Target, a DUF3846 domain-containing protein: MSRTGYSATVTAPSIRALVINSDGSYEVREVDQAPQSFREIVGGMTETVTTDHCTLWCNADHKELGLPFNSMASFLWWKLQPEMEGVDALYGPVIVTGLADEAGDSDPVSEALVGFYENMNAIRSEWVIEDQDPEAGQTP

Starting nanobody, numbered sequentially along the chain: QVQLVESGGALVQPGGSLRLSCAASGFTGSIISARWYRQAPGKEREWVAGMSYFTGRTSYEDSVKGRFTISRDDARNTVYLQMNSLKPEDTAVYYCNVDSFGDYWGQGTQVTVSS

Predicted starting complex, target first:
């Protein structure tokens, strides 16, 4: 008979998170707060950046893994924490949640933050595409 | 066009109260945060209070904790600073700051606390 006293692997409740991929795609989805869930999304061990407004979760080993620069997540981070622009950046998939509560569980990402990001993404993606298009961005 | 207009500054005796308002107009995007700053004559502008629109959390400079409260009314697109137990050292021009896609400032409202 298998063990039945193996309890207490209770995961924190699922929360709404904003997931930003390096290719510019993003989604708002429910994510279990189990460590494996976050690791699967970022592609490895997680590391956090905490701002006054949210927590951003990224891959702690992005250099070893050669993960690509995540421009939209980095732009969000630098807008919320301007002193980090030019100092550090985000790589690979990024998860955005609310701040941690006293129990250590994350709050869900705010709807206002998601709305801000969606607006930023629409504007920023147009500018990035125009700047990176050799024929459109290189003619004075 | 985005505008921030502060109001409510006045001459008040020590121990009095005032409520400052910062009416925002012309915003098309989400606000990240709102803050109040003040600048006394001959001094640098200093931060007084702040509020994150994403978390609702508020924060205050130590000398105003327990006396000042920042709040908002989204229906009126207005940020408030309730100032109680005013002291002469609170005398300053008070500025509203709103962070969104841009960083926006109002023109200020004068608060004078004098006997």
């Amino acid at each position: 008979m298998s063990r039945t006293g193996y309890s207490a692997t209770v995961t924190a409740p699922s929360i709404r998170a904003l997931v930003i991929n390096s290719d510019g795609s993003y989604e708002v989805r429910e994510v279990d707060q189990a460590p494996q869930s976050f690791r699967e999304i970022v592609g490895g061990m997680t590391e956090t950046v905490t701002t006054d407004h949210c927590t951003l979760w990224c891959n702690a080993d992005h250099k070893e893994l050669g993960l690509p620069f995540n421009s939209m997540a980095s732009f969000l981070w630098w807008k919320l924490q301007p002193e980090m622009e030019g100092v550090d950046a985000l790589y690979g998939p990024v998860i955005v949640t609310g701040l941690a509560d006293e129990a250590g569980d994350s709050d869900p990402v705010s709807e206002a933050l998601v709305g801000f990001y969606e607006n930023m993404n629409a504007i920023r993606s147009e500018w990035v595409i125009e700047d990176q298009d050799p024929e459109a961005g290189q003619t004075p | 066009q985005v505008q921030l207009v502060e109001s409510g500054g006045a001459l008040v005796q020590p121990g009095g109260s005032l409520r400052l308002s910062c009416a925002a107009s012309g915003f098309t995007g989400s606000i990240i945060s709102a803050r109040w700053y003040r600048q006394a004559p001959g001094k640098e502008r200093e931060w007084v209070a702040g509020m994150s629109y994403f978390t609702g959390r508020t924060s205050y400079e130590d000398s105003v904790k327990g006396r000042f409260t920042i709040s908002r009314d989204d229906a009126r697109n207005t940020v408030y600073l309730q100032m109680n137990s005013l002291k002469p050292e609170d005398t300053a021009v008070y500025y509203c700051n709103v962070d969104s896609f841009g960083d926006y400032w109002g023109q200020g409202t004068q608060v004078t606390v004098s006997s």

All structures and binding changes described here were computed, and none was checked by experiment.

## Design 1

Grafting Ser33 to Lys, Arg57 to Met and Ser100 to Asp onto the starting nanobody, the first reference, greatly loosened its predicted grip. Arg57 in CDR2 had rested on the target's Leu99, and the backbone of Ser100 in CDR3 had hydrogen-bonded to target Lys79. Ser33 in CDR1 had only grazed target His53, where a long, charged lysine may have fitted poorly. The variant could not be placed reliably, so the cause stayed open and the reference stood.

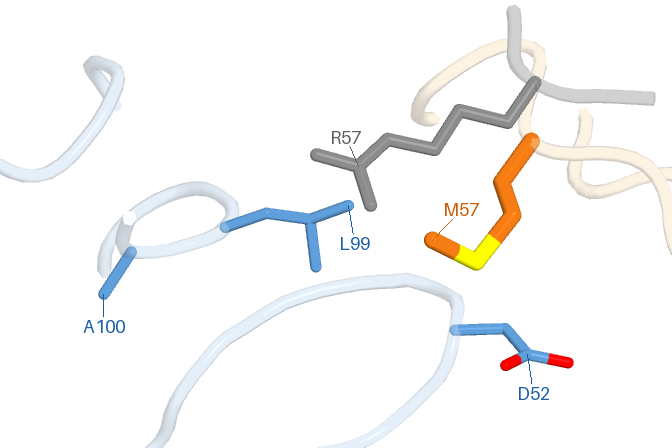
Arg57 to Met near target Asp52, Leu99 and Ala100, with the old side chain gray, the new one orange and target residues blue. The close-ups each come from a single predicted structure, whose polar contacts are dashed; only those that persist from model to model count as bonds in the text.

## Design 2

The variant with Phe54 to Tyr, Arg57 to Tyr and Phe101 to Val was predicted to be badly impaired in binding and was dropped. Phe54 in CDR2 had nestled among target His53, Ala112, Leu113 and Phe116, while Phe101 in CDR3 had covered target Phe116, Asn119, Met120 and Ile123. No dependable binding mode emerged. A hydroxyl in the first, mostly nonpolar patch or a short valine on the second could have been costly, as could changing the residue against target Leu99.

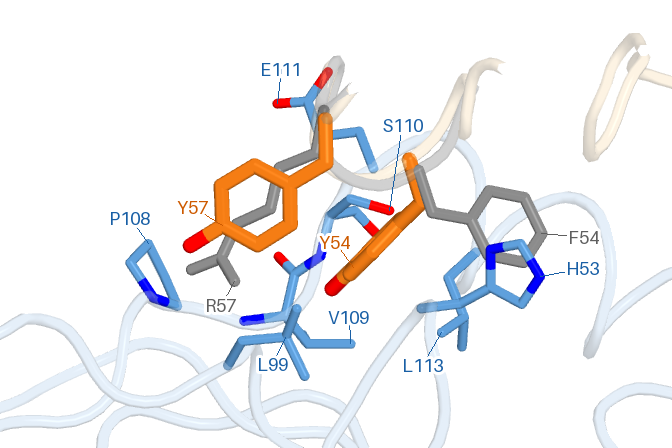
Phe54 to Tyr and Arg57 to Tyr, laid onto the earlier pose, near target His53, Leu99 and Leu113.

## Design 3

Gly29 to Ser with Phe101 to Leu probably left the nanobody binding more tightly, according to the prediction, and this became the reference. Gly29 in CDR1 had hardly reached target Asn119, whereas serine lay against it and formed a hydrogen bond, a natural pairing of hydroxyl and amide. Leu101 kept the backbone bond to target Lys79 and the nonpolar contact with Phe116 and Met120, but gave up Asn119 and Ile123. The binder's Ser30 and Thr55 also gained hydrogen bonds to the target backbone at Ala112 and Asp52, respectively, while Arg57 eased off target Leu99. Either replacement could have driven the gain.

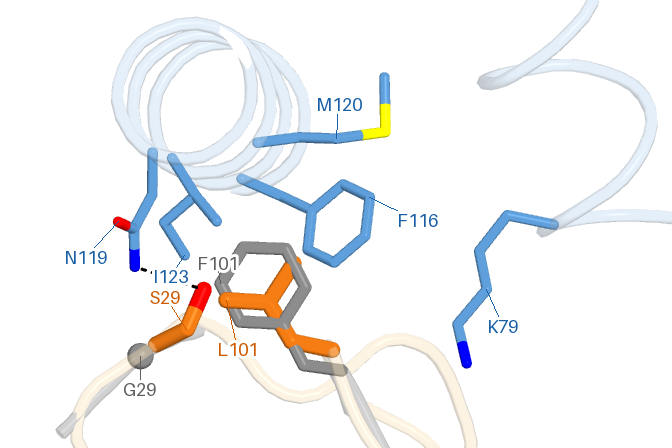
Phe101 to Leu and Gly29 to Ser, with target Lys79, Phe116, Asn119, Met120 and Ile123.

## Design 4

Versus the reference, Thr28 to His, Ser29 to Gly and Ser52 to Phe together bound far worse in the model and were not kept. His28 made a backbone hydrogen bond to target Asn119, but Gly29 lost the serine's hold on that residue. In CDR2, Phe52 traded a hydrogen bond to target His53 for contact with Asp52 and His53, and the binder's Thr55 lost its bond to the target backbone. The new contacts apparently did not make up for the lost ones.

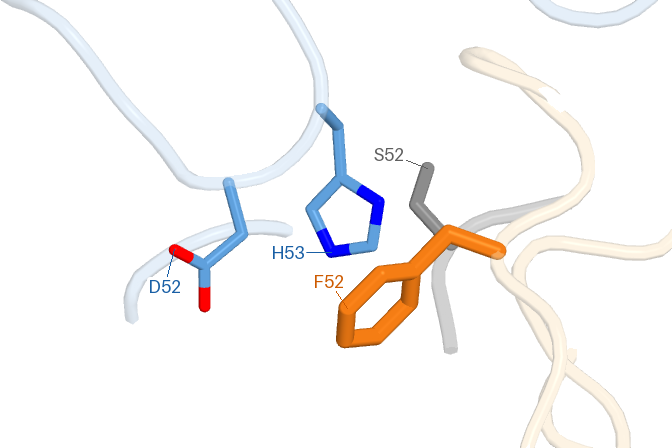
Ser52 to Phe beside target Asp52 and His53.

## Design 5

With Ile32 to Thr and Leu101 to Ile in place, the nanobody was expected to bind much worse, so the reference held. Ile32 in CDR1 had sat among target His53, Lys79, Leu80 and Phe116, a setting that plausibly suits a nonpolar side chain better than a smaller, polar one. Isoleucine at 101 branches closer to the backbone than leucine and may have met target Phe116 and Met120 less well. Neither idea could be checked, as the modelled complex was unreliable.

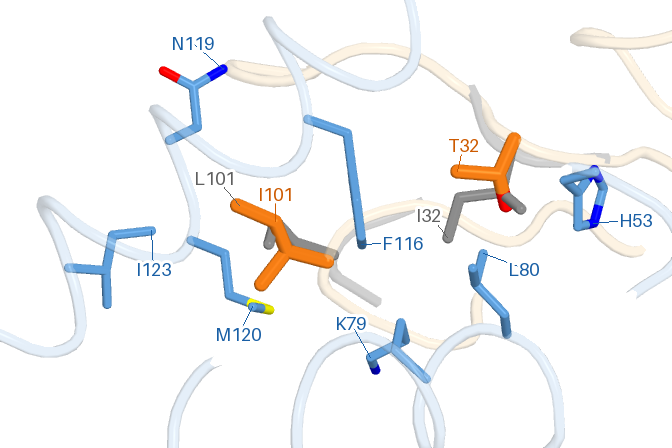
Leu101 to Ile and Ile32 to Thr, with target His53, Lys79, Leu80, Phe116 and Met120.

## Design 6

Ser29 to Tyr and Ser100 to Tyr sharply weakened predicted binding and were discarded. The old serines had hydrogen-bonded to target Asn119 and, through the backbone at 100, to target Lys79. A tyrosine at 29 would carry its hydroxyl much farther out, perhaps beyond Asn119, whereas a backbone bond need not depend on the side chain. With no trustworthy placement, the two effects could not be separated.

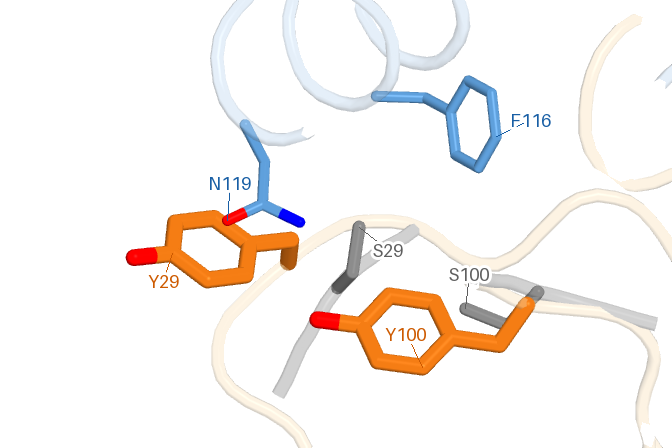
Ser29 to Tyr and Ser100 to Tyr near target Phe116 and Asn119.

## Design 7

Introducing Ser52 to Leu and Tyr53 to Phe loosened the modelled grip, and the reference stayed. Leu52 leaned on target Asp52 in place of the serine's hydrogen bond to target His53, and the binder's Thr55 again lost its bond to the target backbone. Neither aromatic residue at binder position 53 touched the target steadily, so the contacts did not show what removing that hydroxyl contributed.

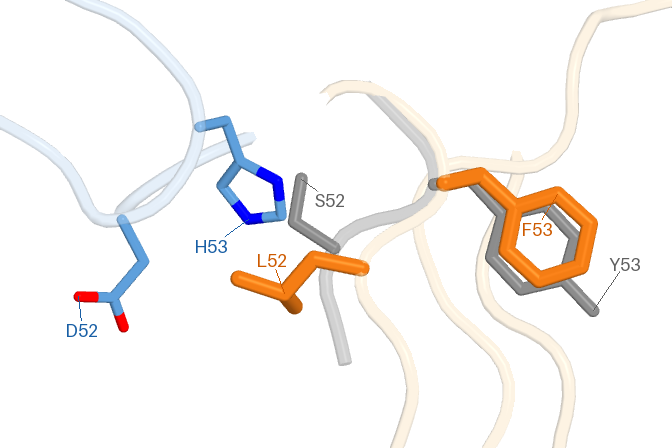
Ser52 to Leu and Tyr53 to Phe, with target Asp52 and His53.

## Design 8

For binding, the Ser52 to Asn and Leu101 to Phe variant was computed to be severely impaired, and it was set aside. Asn52 lay against target His53 and hydrogen-bonded to the backbone of target Asp52, while the serine's bond to His53 and that of the binder's Thr55 to Asp52 disappeared. Phe101 kept its backbone bond to target Lys79 and reached Met120 and Ile123, but left Phe116. That shift may have mattered, though phenylalanine had reached Phe116 in the starting design.

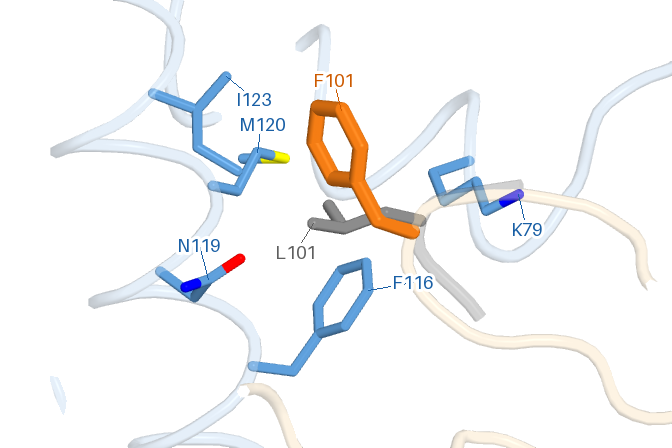
Leu101 to Phe, with target Lys79, Phe116, Asn119, Met120 and Ile123.

## Design 9

Phe54 to Pro with Asp99 to Ser was predicted to leave the nanobody binding far less tightly, and the reference was retained. Proline removed the ring that had lain among target His53, Ala112, Leu113 and Phe116, and would also constrain CDR2. Serine removed the charge behind the salt bridge from Asp99 in CDR3 to target Lys79. Either loss could explain why no convincing complex was found.

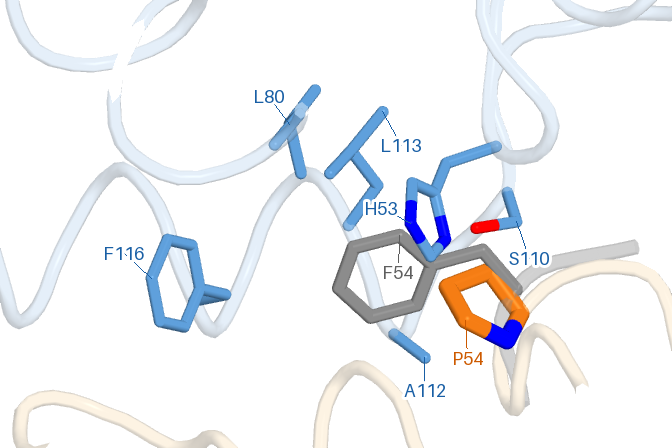
Phe54 to Pro among target His53, Leu80, Ala112, Leu113 and Phe116.

## Design 10

Compared with the reference, Phe54 to Asn plus Gly102 to Tyr was modelled as binding far worse and was rejected. A small polar amide seems a poor substitute for the ring against target Leu113 and Phe116. Gly102 had only brushed target Lys79, but may have given CDR3 flexibility that tyrosine could not. The variant's position on the target was too uncertain to assign new contacts.

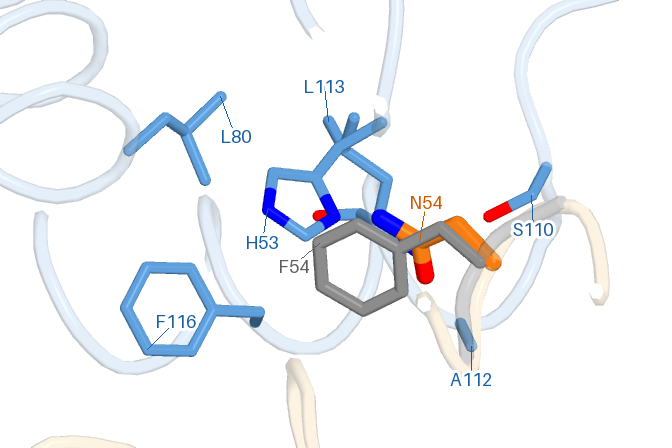
Phe54 to Asn, laid onto the earlier pose, among target His53, Leu80, Ala112, Leu113 and Phe116.

## Design 11

With Ser33 to Ala, Ser52 to Leu and Ser100 to Trp, the nanobody was expected to bind better, and all three were carried into the new reference. Trp100 kept the backbone bond to target Lys79 and added contact with Phe116, an exposed ring well suited to an indole. Leu52 now rested on target His53 without a hydrogen bond, and Ala33 made no lasting contact. The binder's Phe54 reached target Leu80, and Thr28 took over the hydrogen bond to target Asn119 from Ser29. Ser30 lost its bond to target Ala112 and its contact with Phe116.

The added nonpolar contact plausibly helped, but no replacement was isolated. Leu52 had also appeared in the weaker design 7, so its effect may depend on its neighbors.

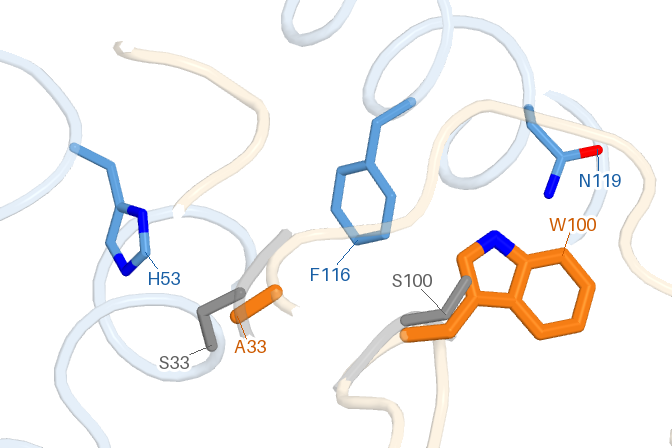
Ser100 to Trp and Ser33 to Ala, with target His53, Phe116 and Asn119.

## Design 12

Tyr53 to Phe with Asp99 to Glu weakened predicted binding and was not adopted. Glutamate kept the charge but scarcely met target Lys79, suggesting that the salt bridge depended on aspartate's shorter reach. Contact between the binder's Leu52 and target Asp52, and a regained backbone bond from Leu101 to target Lys79, did not appear to compensate. Binder position 53 only skimmed target Ala112 before and after, although its replacement had now featured in two weaker designs.

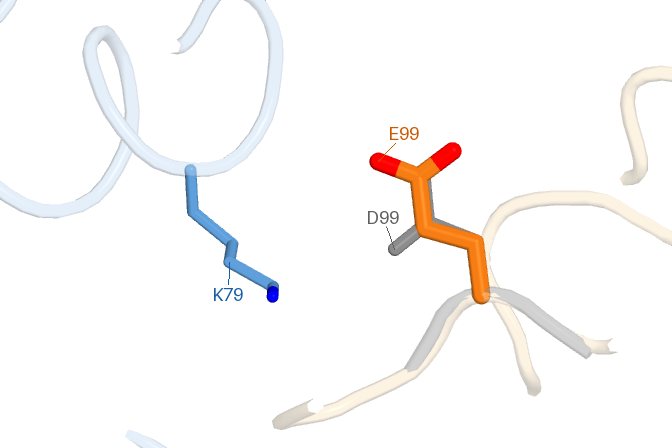
Asp99 to Glu beside target Lys79.

## Design 13

Adding Leu52 to Ile and Arg57 to Pro to the reference greatly loosened its computed grip, and neither was kept. Leu52 had rested on target His53, while Arg57 had only a marginal contact with target Leu99. No reliable arrangement was obtained, and these contacts explain little. Proline, or isoleucine's branch near the backbone, may have distorted CDR2.

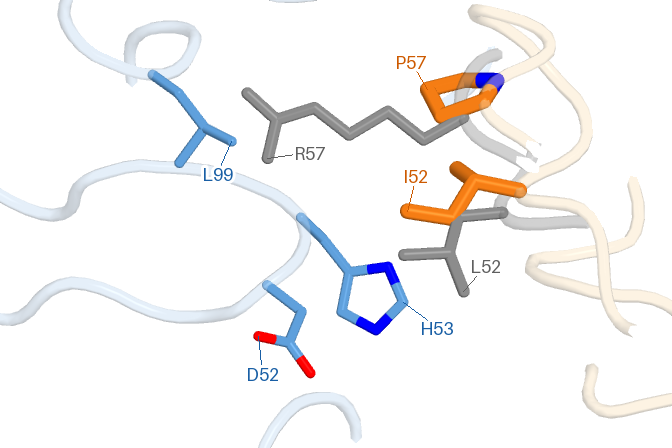
Leu52 to Ile and Arg57 to Pro, laid onto the earlier pose, near target Asp52, His53 and Leu99.

## Design 14

Binding of the Ile32 to Arg and Thr55 to Ala variant was predicted to be heavily impaired, leaving the reference unchanged. Arginine would bring a long, positive side chain into isoleucine's place against target Leu80 and Phe116, next to the positive Lys79. Alanine would trim the threonine's contact with target His53. Both remain inferences, since the variant found no credible binding position.

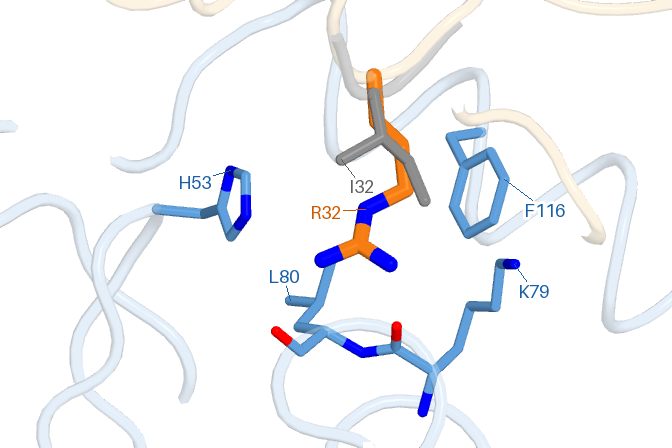
Ile32 to Arg, laid onto the earlier pose, among target His53, Lys79, Leu80 and Phe116.

## Design 15

Ser30 to Asn with Gly102 to Pro left the nanobody binding much less tightly in the model, and the reference remained. Ser30 had lain against target Ala112, whereas asparagine met Gly115 and Phe116. The binder's Thr28 lost its hydrogen bond to target Asn119, and Phe54 slipped off target Leu80. Pro102, like the glycine, hardly engaged target Lys79, so any cost there probably came through loop shape.

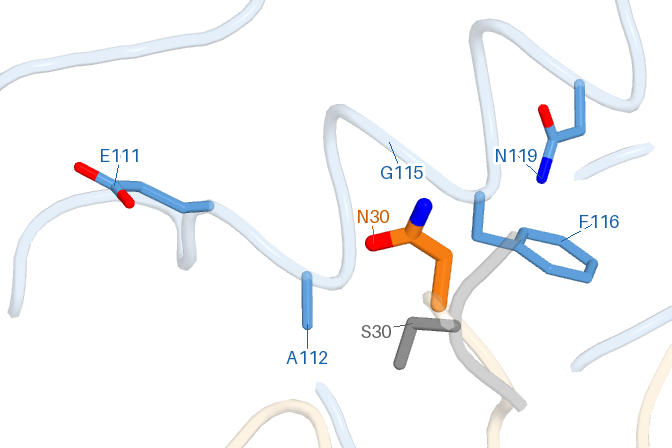
Ser30 to Asn near target Ala112, Gly115, Phe116 and Asn119.

## What the target wants

Design 11 was the best overall, with far better predicted binding than the start and a confidently modelled interface. It carried Gly29 to Ser, Ser33 to Ala, Ser52 to Leu, Ser100 to Trp and Phe101 to Leu.

Final sequence: QVQLVESGGALVQPGGSLRLSCAASGFTSSIIAARWYRQAPGKEREWVAGMLYFTGRTSYEDSVKGRFTISRDDARNTVYLQMNSLKPEDTAVYYCNVDWLGDYWGQGTQVTVSS

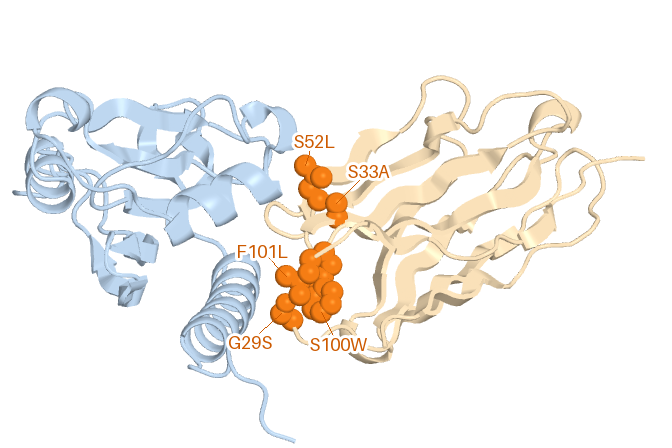
The final complex, with the target pale blue, the binder pale orange and the side chains that differ from the start as orange spheres.

The predictions favor a nonpolar core around the target's Phe116, made of the binder's Ile32, Phe54, Trp100 and Leu101. Ile32 and Phe54 also cover target Leu80 and His53, and Leu52 and Thr55 add further contact with His53. At the edges, the models favor a short acid at binder position 99 for target Lys79, a backbone bond from position 100 to that lysine, and small hydroxyl-bearing residues at 28 to 30 along target Asn119 and Ala112.

Because replacements always came in groups, the cautions are provisional. The predictions argue against polar or charged replacements at binder positions 32 and 54, valine or isoleucine at 101, lengthening or neutralizing Asp99, proline in CDR2, and giving up Tyr53 or Gly102.